Designing a minibinder for a bacterial PTS EIIB domain

The binder covers a patch made of a short target helix and the loops around it. The helix offers leucines and small side chains, with lysines among them, while the neighboring loops expose stretches of backbone and an arginine. The target is a bacterial PTS EIIB type-4 domain-containing protein, and the binder is a helical chain of 68 residues.

Target sequence: MFKLLRLDERLIHGQVAFAWTNSLSADCILVANDGVAKDKLRATSLKLAAPAEVKFVVKSVEDAIKALNGHKTDKYKLFILVDNTKDALALVSAVEEVDHVNLGNMKVKEGTKTWTPSVSVTAEDVENIKGMIEHGAEVECRAVPTDKKVMAETLL

Starting binder: QSSSKRIKENIKELIEMAKDASPEQIREFERYLKEILRDAKGNEGKKELKEALEKLIEFLERIRRKNQ

Modelled complex:
Amino acid sequence: MFKLLRLDERLIHGQVAFAWTNSLSADCILVANDGVAKDKLRATSLKLAAPAEVKFVVKSVEDAIKALNGHKTDKYKLFILVDNTKDALALVSAVEEVDHVNLGNMKVKEGTKTWTPSVSVTAEDVENIKGMIEHGAEVECRAVPTDKKVMAETLL
Amino acid sequence: QSSSKRIKENIKELIEMAKDASPEQIREFERYLKEILRDAKGNEGKKELKEALEKLIEFLERIRRKNQ
């Protein structure tokens, strides 16, 4: 059962990952990231930061899509993490059940516009976010689960 | 109960991977561990994780010194 797709440029950090896992009652974390999927050291390092009682899986974006569409994740309360808007759009576009996107941590960089204290976006990010909304996904900004949702569609 | 066992298994795996890692991978790995440790400081419920991270960081520093 899909619970949430969170975009976090740091993937797993601090108490934020624990807070979201507990809020969602998640029993499986899926990191969908091509770079991490081919780097065992980085993948194992992220696993060390994840909640110990939760199943932790890393897949390439393509393999994550295959697993979701193949119903191999249906038995889990699934929390999905990505680190960029292109990969978030790929999941939303290819997997119908991926219909709720949290923009959690997107850092200030050259060419970004700040939408919330934790979310700054480039022009490319805006186009990808529009694409997710056009696919029927709810796209919202919160750093932690107790924050008030700020809907991305109101910030475009 | 099982969180201590998972931490031990992960640390063992990371130590074995670090023995074959490039100097650049070790520096990136050390940076990651220090970030996780910084985020864990001030949280009493993460004492076991903090201790494991400190030991692993010390291990990586020894590997870096041997490679100089």

All structures here are models, and every verdict on binding is a prediction drawn from them, with nothing measured. Each candidate mutates the running best, initially the starting binder, and is compared with it. Residues belong to the binder unless marked as the target's.

Problem: N43 and K46 sit in a loop, where N43 has no steady contact and K46 rests against target F18. What do N43D and K46L do?

Solution: Predicted binding is about the same, so the starting design stays. Neither new residue keeps a steady contact, which suggests that the lysine's contact contributes little.

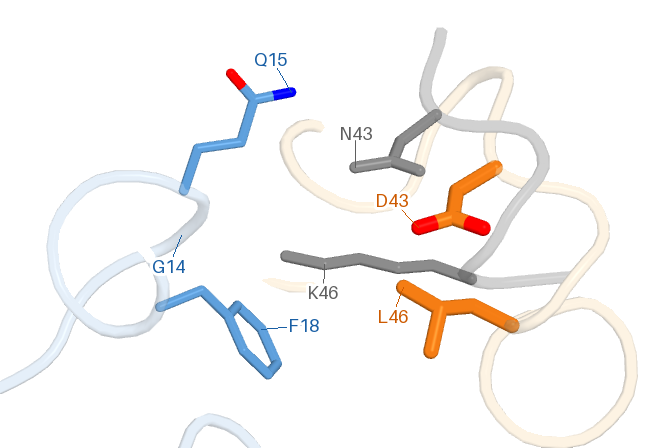
K46L and N43D near target G14, Q15 and F18, with old side chains gray, new ones orange and target residues blue. Each close-up shows one of several predicted models, with close polar atoms joined by dashes; a bond that most other predictions lack is treated as absent in the text.

Problem: A21, in a loop, grazes target L41, and L53, in helix 3, grazes target L48. How do A21V and L53Y fare?

Solution: They bring a predicted loss and are dropped. The model cannot place the binder with confidence. Both side chains grow, so crowding is possible, but neither can be singled out.

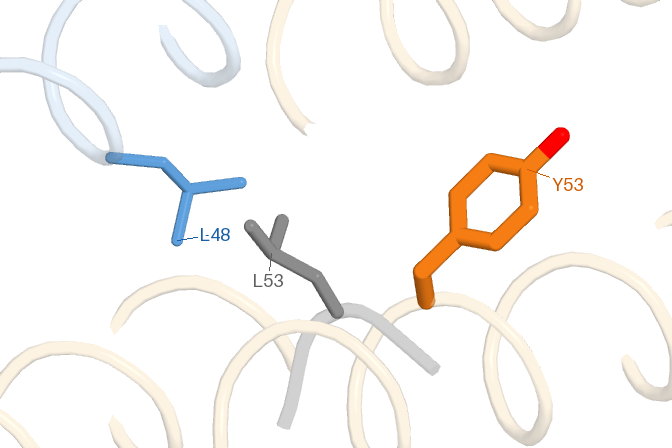
L53Y beside target L48.

Problem: N10, in helix 1, lies against target K47 and L48. Y32, in helix 2, touches and hydrogen-bonds to target R42. What follows from N10D and Y32F?

Solution: The pair is predicted to boost binding and becomes the running best. D10 forms a salt bridge with target K47 and touches target T44, while F32, lacking the hydroxyl, settles against target S45 and L46. Elsewhere, E13 pairs with target K40, and R38 no longer sits near the like-charged target R10. Better charge matching and nonpolar packing may both contribute.

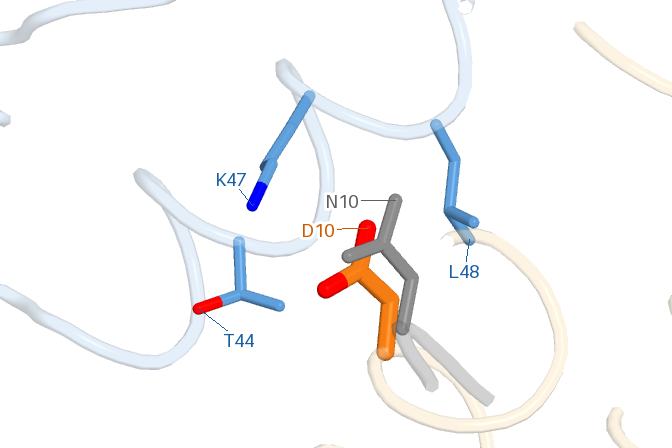
N10D with target T44, K47 and L48.

Problem: M17, in helix 1, contacts target K40, L41 and T44. In helix 2, I36 meets target A49, and D39 touches target G14 and hydrogen-bonds to its backbone. K46 now has no steady partner. What about M17L, I36F, D39E and K46L together?

Solution: This is a predicted gain, and all four carry forward. L17 keeps target K40 and L41, F36 stays on target A49, and L46 brushes target Q15 and F18. E39 retains the old contacts and adds a salt bridge to target R10, plausibly through its longer reach, though the credit cannot be divided.

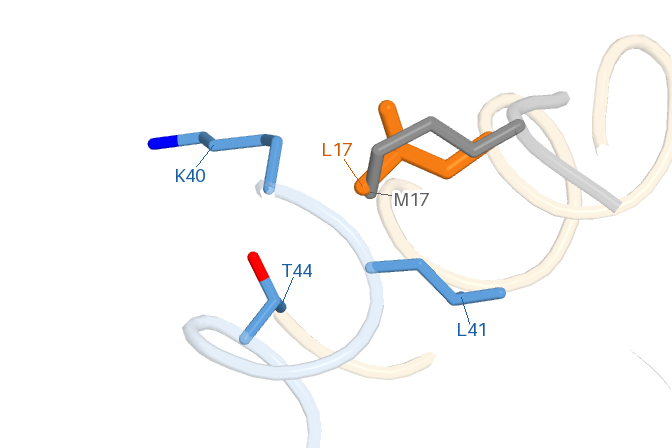
M17L with target K40, L41 and T44.

Problem: Along helix 1, D10 and E13 form salt bridges with target K47 and K40, respectively. What happens with D10P and E13R?

Solution: Binding is predicted to diminish, and both are discarded. P10 touches target L48 and R13 touches target T44, but the salt bridges vanish and R6 loses its hold on target K47. Losing the acids probably hurts, and proline may also distort the helix.

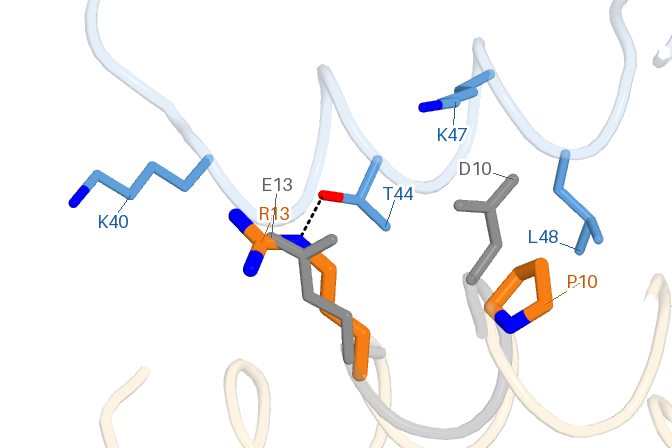
D10P and E13R with target K40, T44, K47 and L48.

Problem: In helix 1, I11 leans on target L48, and L17 on target K40 and L41. What is the effect of I11V and L17N?

Solution: A large predicted loss rules them out, and no reliable bound arrangement emerges. Polar asparagine is a likely mismatch for a leucine and the hydrocarbon stem of a lysine, although the smaller valine could also matter.

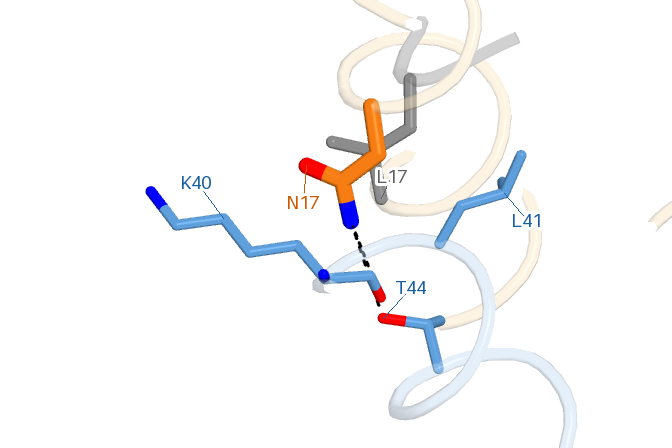
L17N with target K40, L41 and T44.

Problem: L17 contacts target K40 and L41, F32 covers target S45 and L46, E35 pairs with target R10, and F36 meets target A49. How does the binder respond to L17H, F32V, E35Y and F36H?

Solution: The set is predicted to diminish binding sharply and is left behind. The binder's position becomes uncertain. Shrinking one hydrophobic side chain, making two others more polar and removing an acid could each do damage.

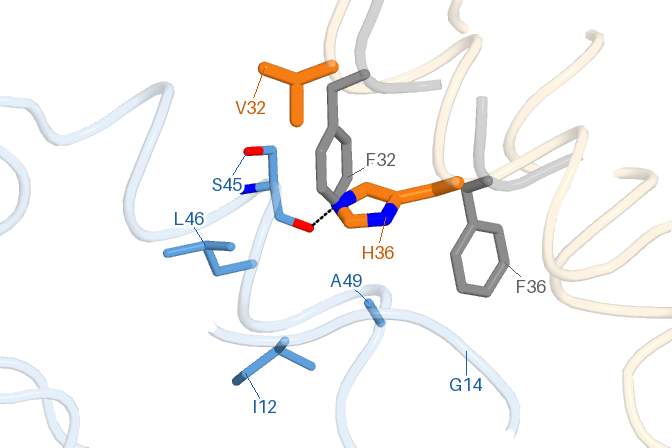
F32V and F36H with target I12, G14, S45, L46 and A49.

Problem: E13 pairs with target K40, and A18, also in helix 1, just reaches target L41. Where do E13D and A18G lead?

Solution: They lead to a predicted loss, leaving the running best unchanged. Neither holds a steady contact. Aspartate may be too short to reach the lysine, and glycine tends to loosen helices.

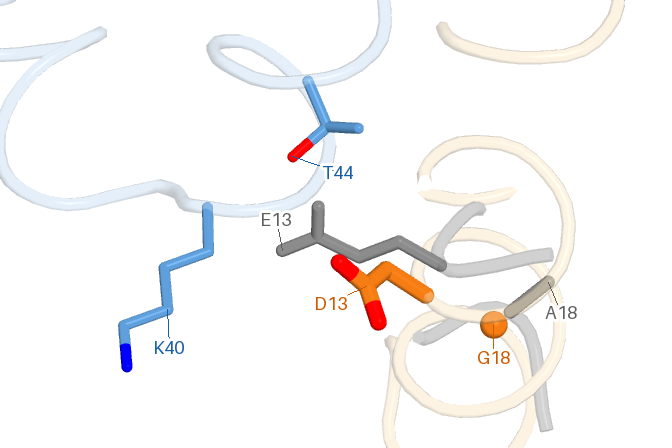
E13D and A18G near target K40 and T44.

Problem: L49, in helix 3, makes glancing contact with target L48. What does L49K do?

Solution: Predicted binding holds level, so it is not adopted. K49 hydrogen-bonds to the backbone of target L48 and A50, and F32 picks up target A49. These new contacts bring no clear benefit here.

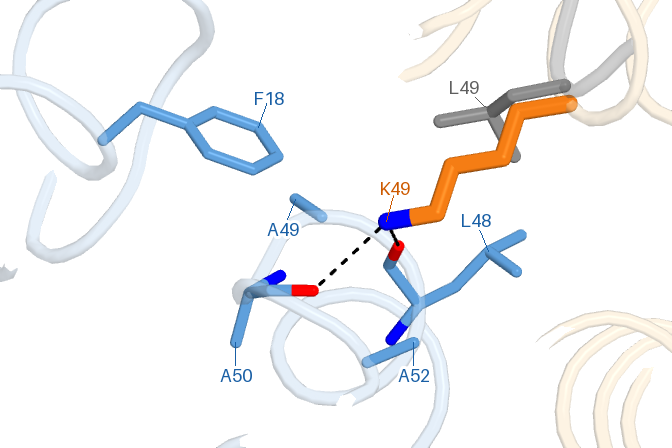
L49K with target F18, L48, A49, A50 and A52.

Problem: S3, near the start of helix 1, skims target A52 and E53. Does S3H change anything?

Solution: There is no real predicted change, and serine stays. H3 rests on target A52, and R6 is no longer close in charge terms to the positive target K47. Position 3 may be too peripheral to matter much.

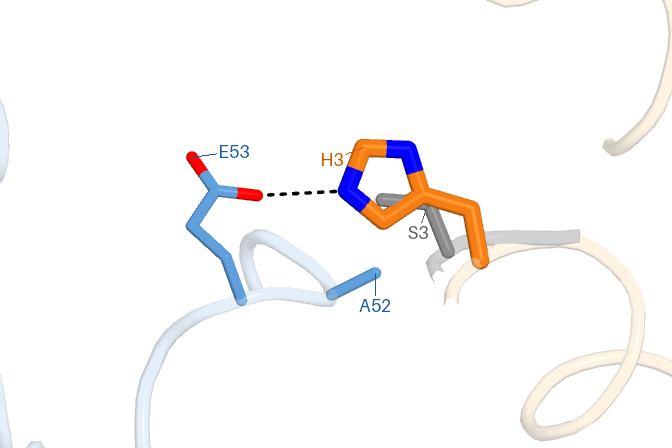
S3H with target A52 and E53.

Problem: A40, in helix 2, grazes target Q15, while L53 grazes target L48. What comes of A40V and L53I?

Solution: A large predicted gain makes this the running best. V40 sits against target G14 and Q15, and I53 against target L48. F32 also gains target A49, and F36 gains target G14. The branched side chains seem to tighten a loose fit, though their separate shares are unknown.

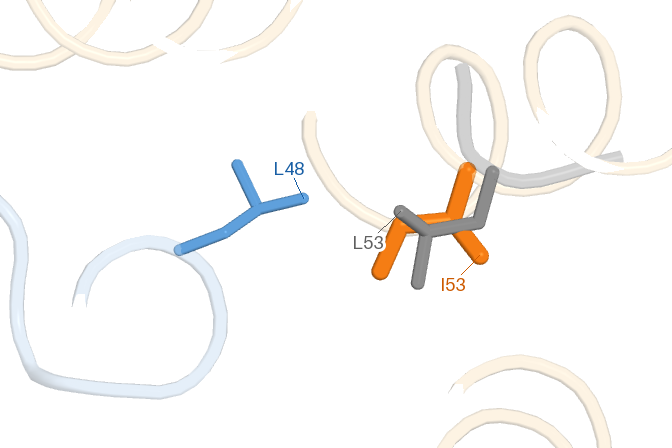
L53I beside target L48.

Problem: R6, in helix 1, touches target K47 and A52 and hydrogen-bonds to the backbone of target K47, P51, A52 and V54. L17 meets target K40 and L41, F29 in helix 2 meets target L41 and S45, and V40 meets target G14 and Q15. What do R6V, L17M, F29W and V40Q do?

Solution: The result is a steep predicted loss with no trustworthy placement, and none is kept. Valine cannot replace arginine's side-chain hydrogen bonds, and tryptophan or glutamine may crowd their sites. Methionine is a weaker suspect, since earlier designs accommodate it at 17.

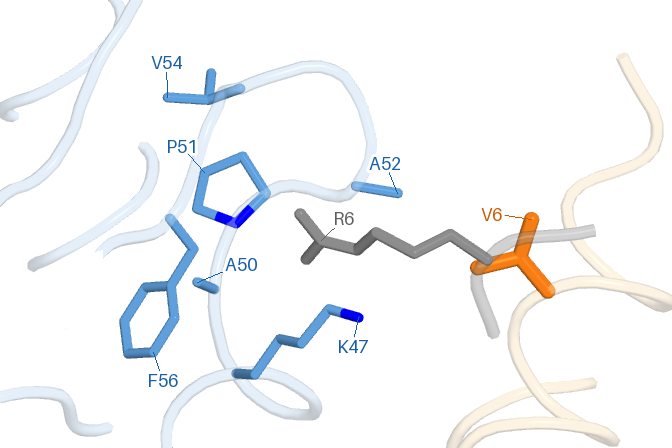
R6V with target K47, A50, P51, A52, V54 and F56.

Problem: S3 lightly touches target A52 and E53, and I11 leans on target L48. How do S3Y and I11V compare?

Solution: The prediction is essentially a tie, so the running best stands. Y3 lies against target A52, while V11 and I53 both lose target L48. Unless the effects cancel, valine is tolerated at 11, which points to L17N as the likelier cause of the earlier loss with I11V.

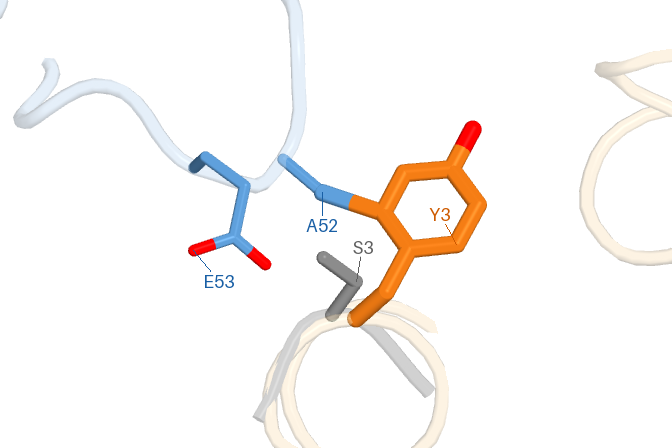
S3Y with target A52 and E53.

Problem: With V40 and I53 in place, L49 rests against target L48. What does L49K do in this setting?

Solution: It is predicted to boost binding and joins the running best. K49 again hydrogen-bonds to the backbone of target L48 and A50, while R6 loses its bond to target P51 and F36 leaves target G14. Lysine suits exposed backbone carbonyls, but the same bonds gave no benefit before. The surrounding mutations may matter, in a way the contacts do not explain.

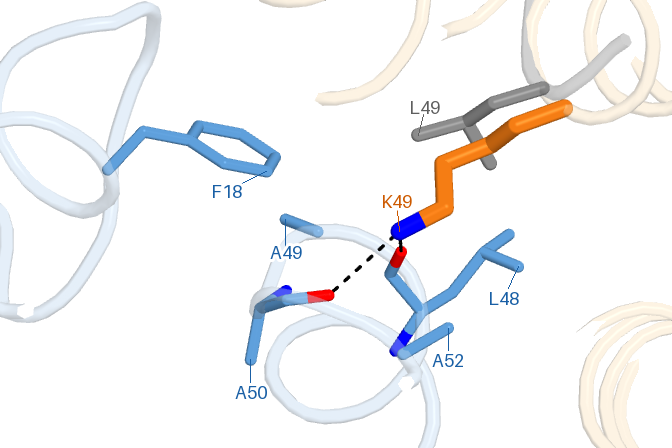
L49K with target F18, L48, A49, A50 and A52.

Problem: A18 grazes target L41, and K49 bonds to the backbone of target L48 and A50. What about A18M and K49N?

Solution: Predicted binding falls heavily, and the pair is set aside. M18 still only brushes target L41, and the shorter N49 bonds to target L48 but misses target A50. That seems a small change for such a loss, so methionine's bulk may also be involved.

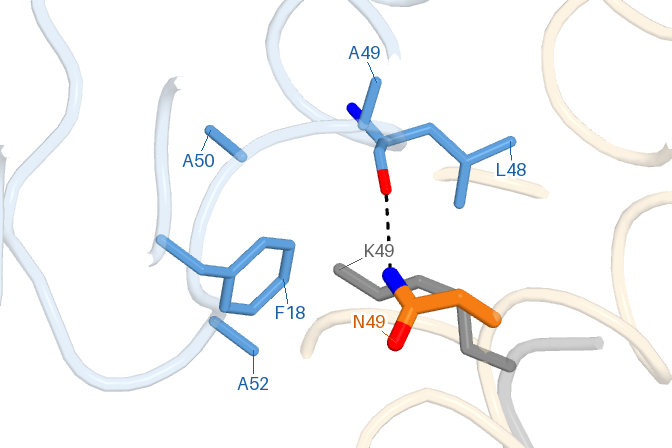
K49N with target F18, L48, A49, A50 and A52.

Problem: S3 skims target A52 and E53, and A18 skims target L41. What follows from S3A and A18S?

Solution: Predicted binding hardly moves, and neither is retained. A3 grazes target A52 and S18 grazes target L41, as might be expected of small swaps at the rim.

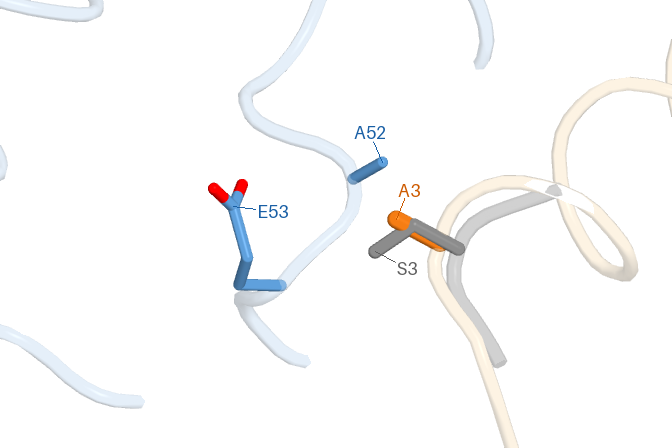
S3A with target A52 and E53.

The best design overall carries N10D, M17L, Y32F, I36F, D39E, A40V, K46L, L49K and L53I. It has a confidently modeled interface and a large predicted gain over the start.

Final binder: QSSSKRIKEDIKELIELAKDASPEQIREFERFLKEFLREVKGNEGLKEKKEAIEKLIEFLERIRRKNQ

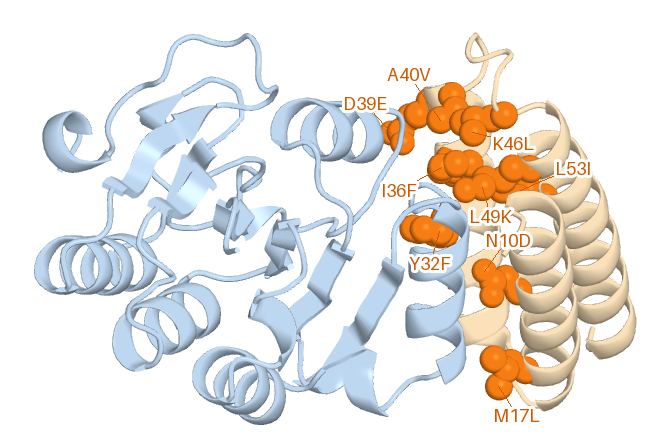
The final complex, with the target pale blue, the binder pale orange and side chains that differ from the start as orange spheres.

The predictions favor a hydrophobic face laid along the target's helix. L14, L17 and F29 cover target L41, T44 and S45, F32 and F36 meet at target A49, and I11 and I53 touch target L48. A compact valine at 40 fits against target G14 and Q15.

Around that face, they favor acids opposite the target's positive charges: D10 for target K47, E13 for target K40, and E35 and E39 for target R10. Long hydrogen-bond donors, R6 and K49, serve the exposed target backbone between K47 and V54. Position 3 appears permissive.

Most warnings come from combined mutations, so they are tentative. The predictions argue against polar residues at 17 and 36, proline at 10, a shortened or reversed charge at 13, glycine or bulk at 18, tyrosine at 53, and short side chains at 6 and 49.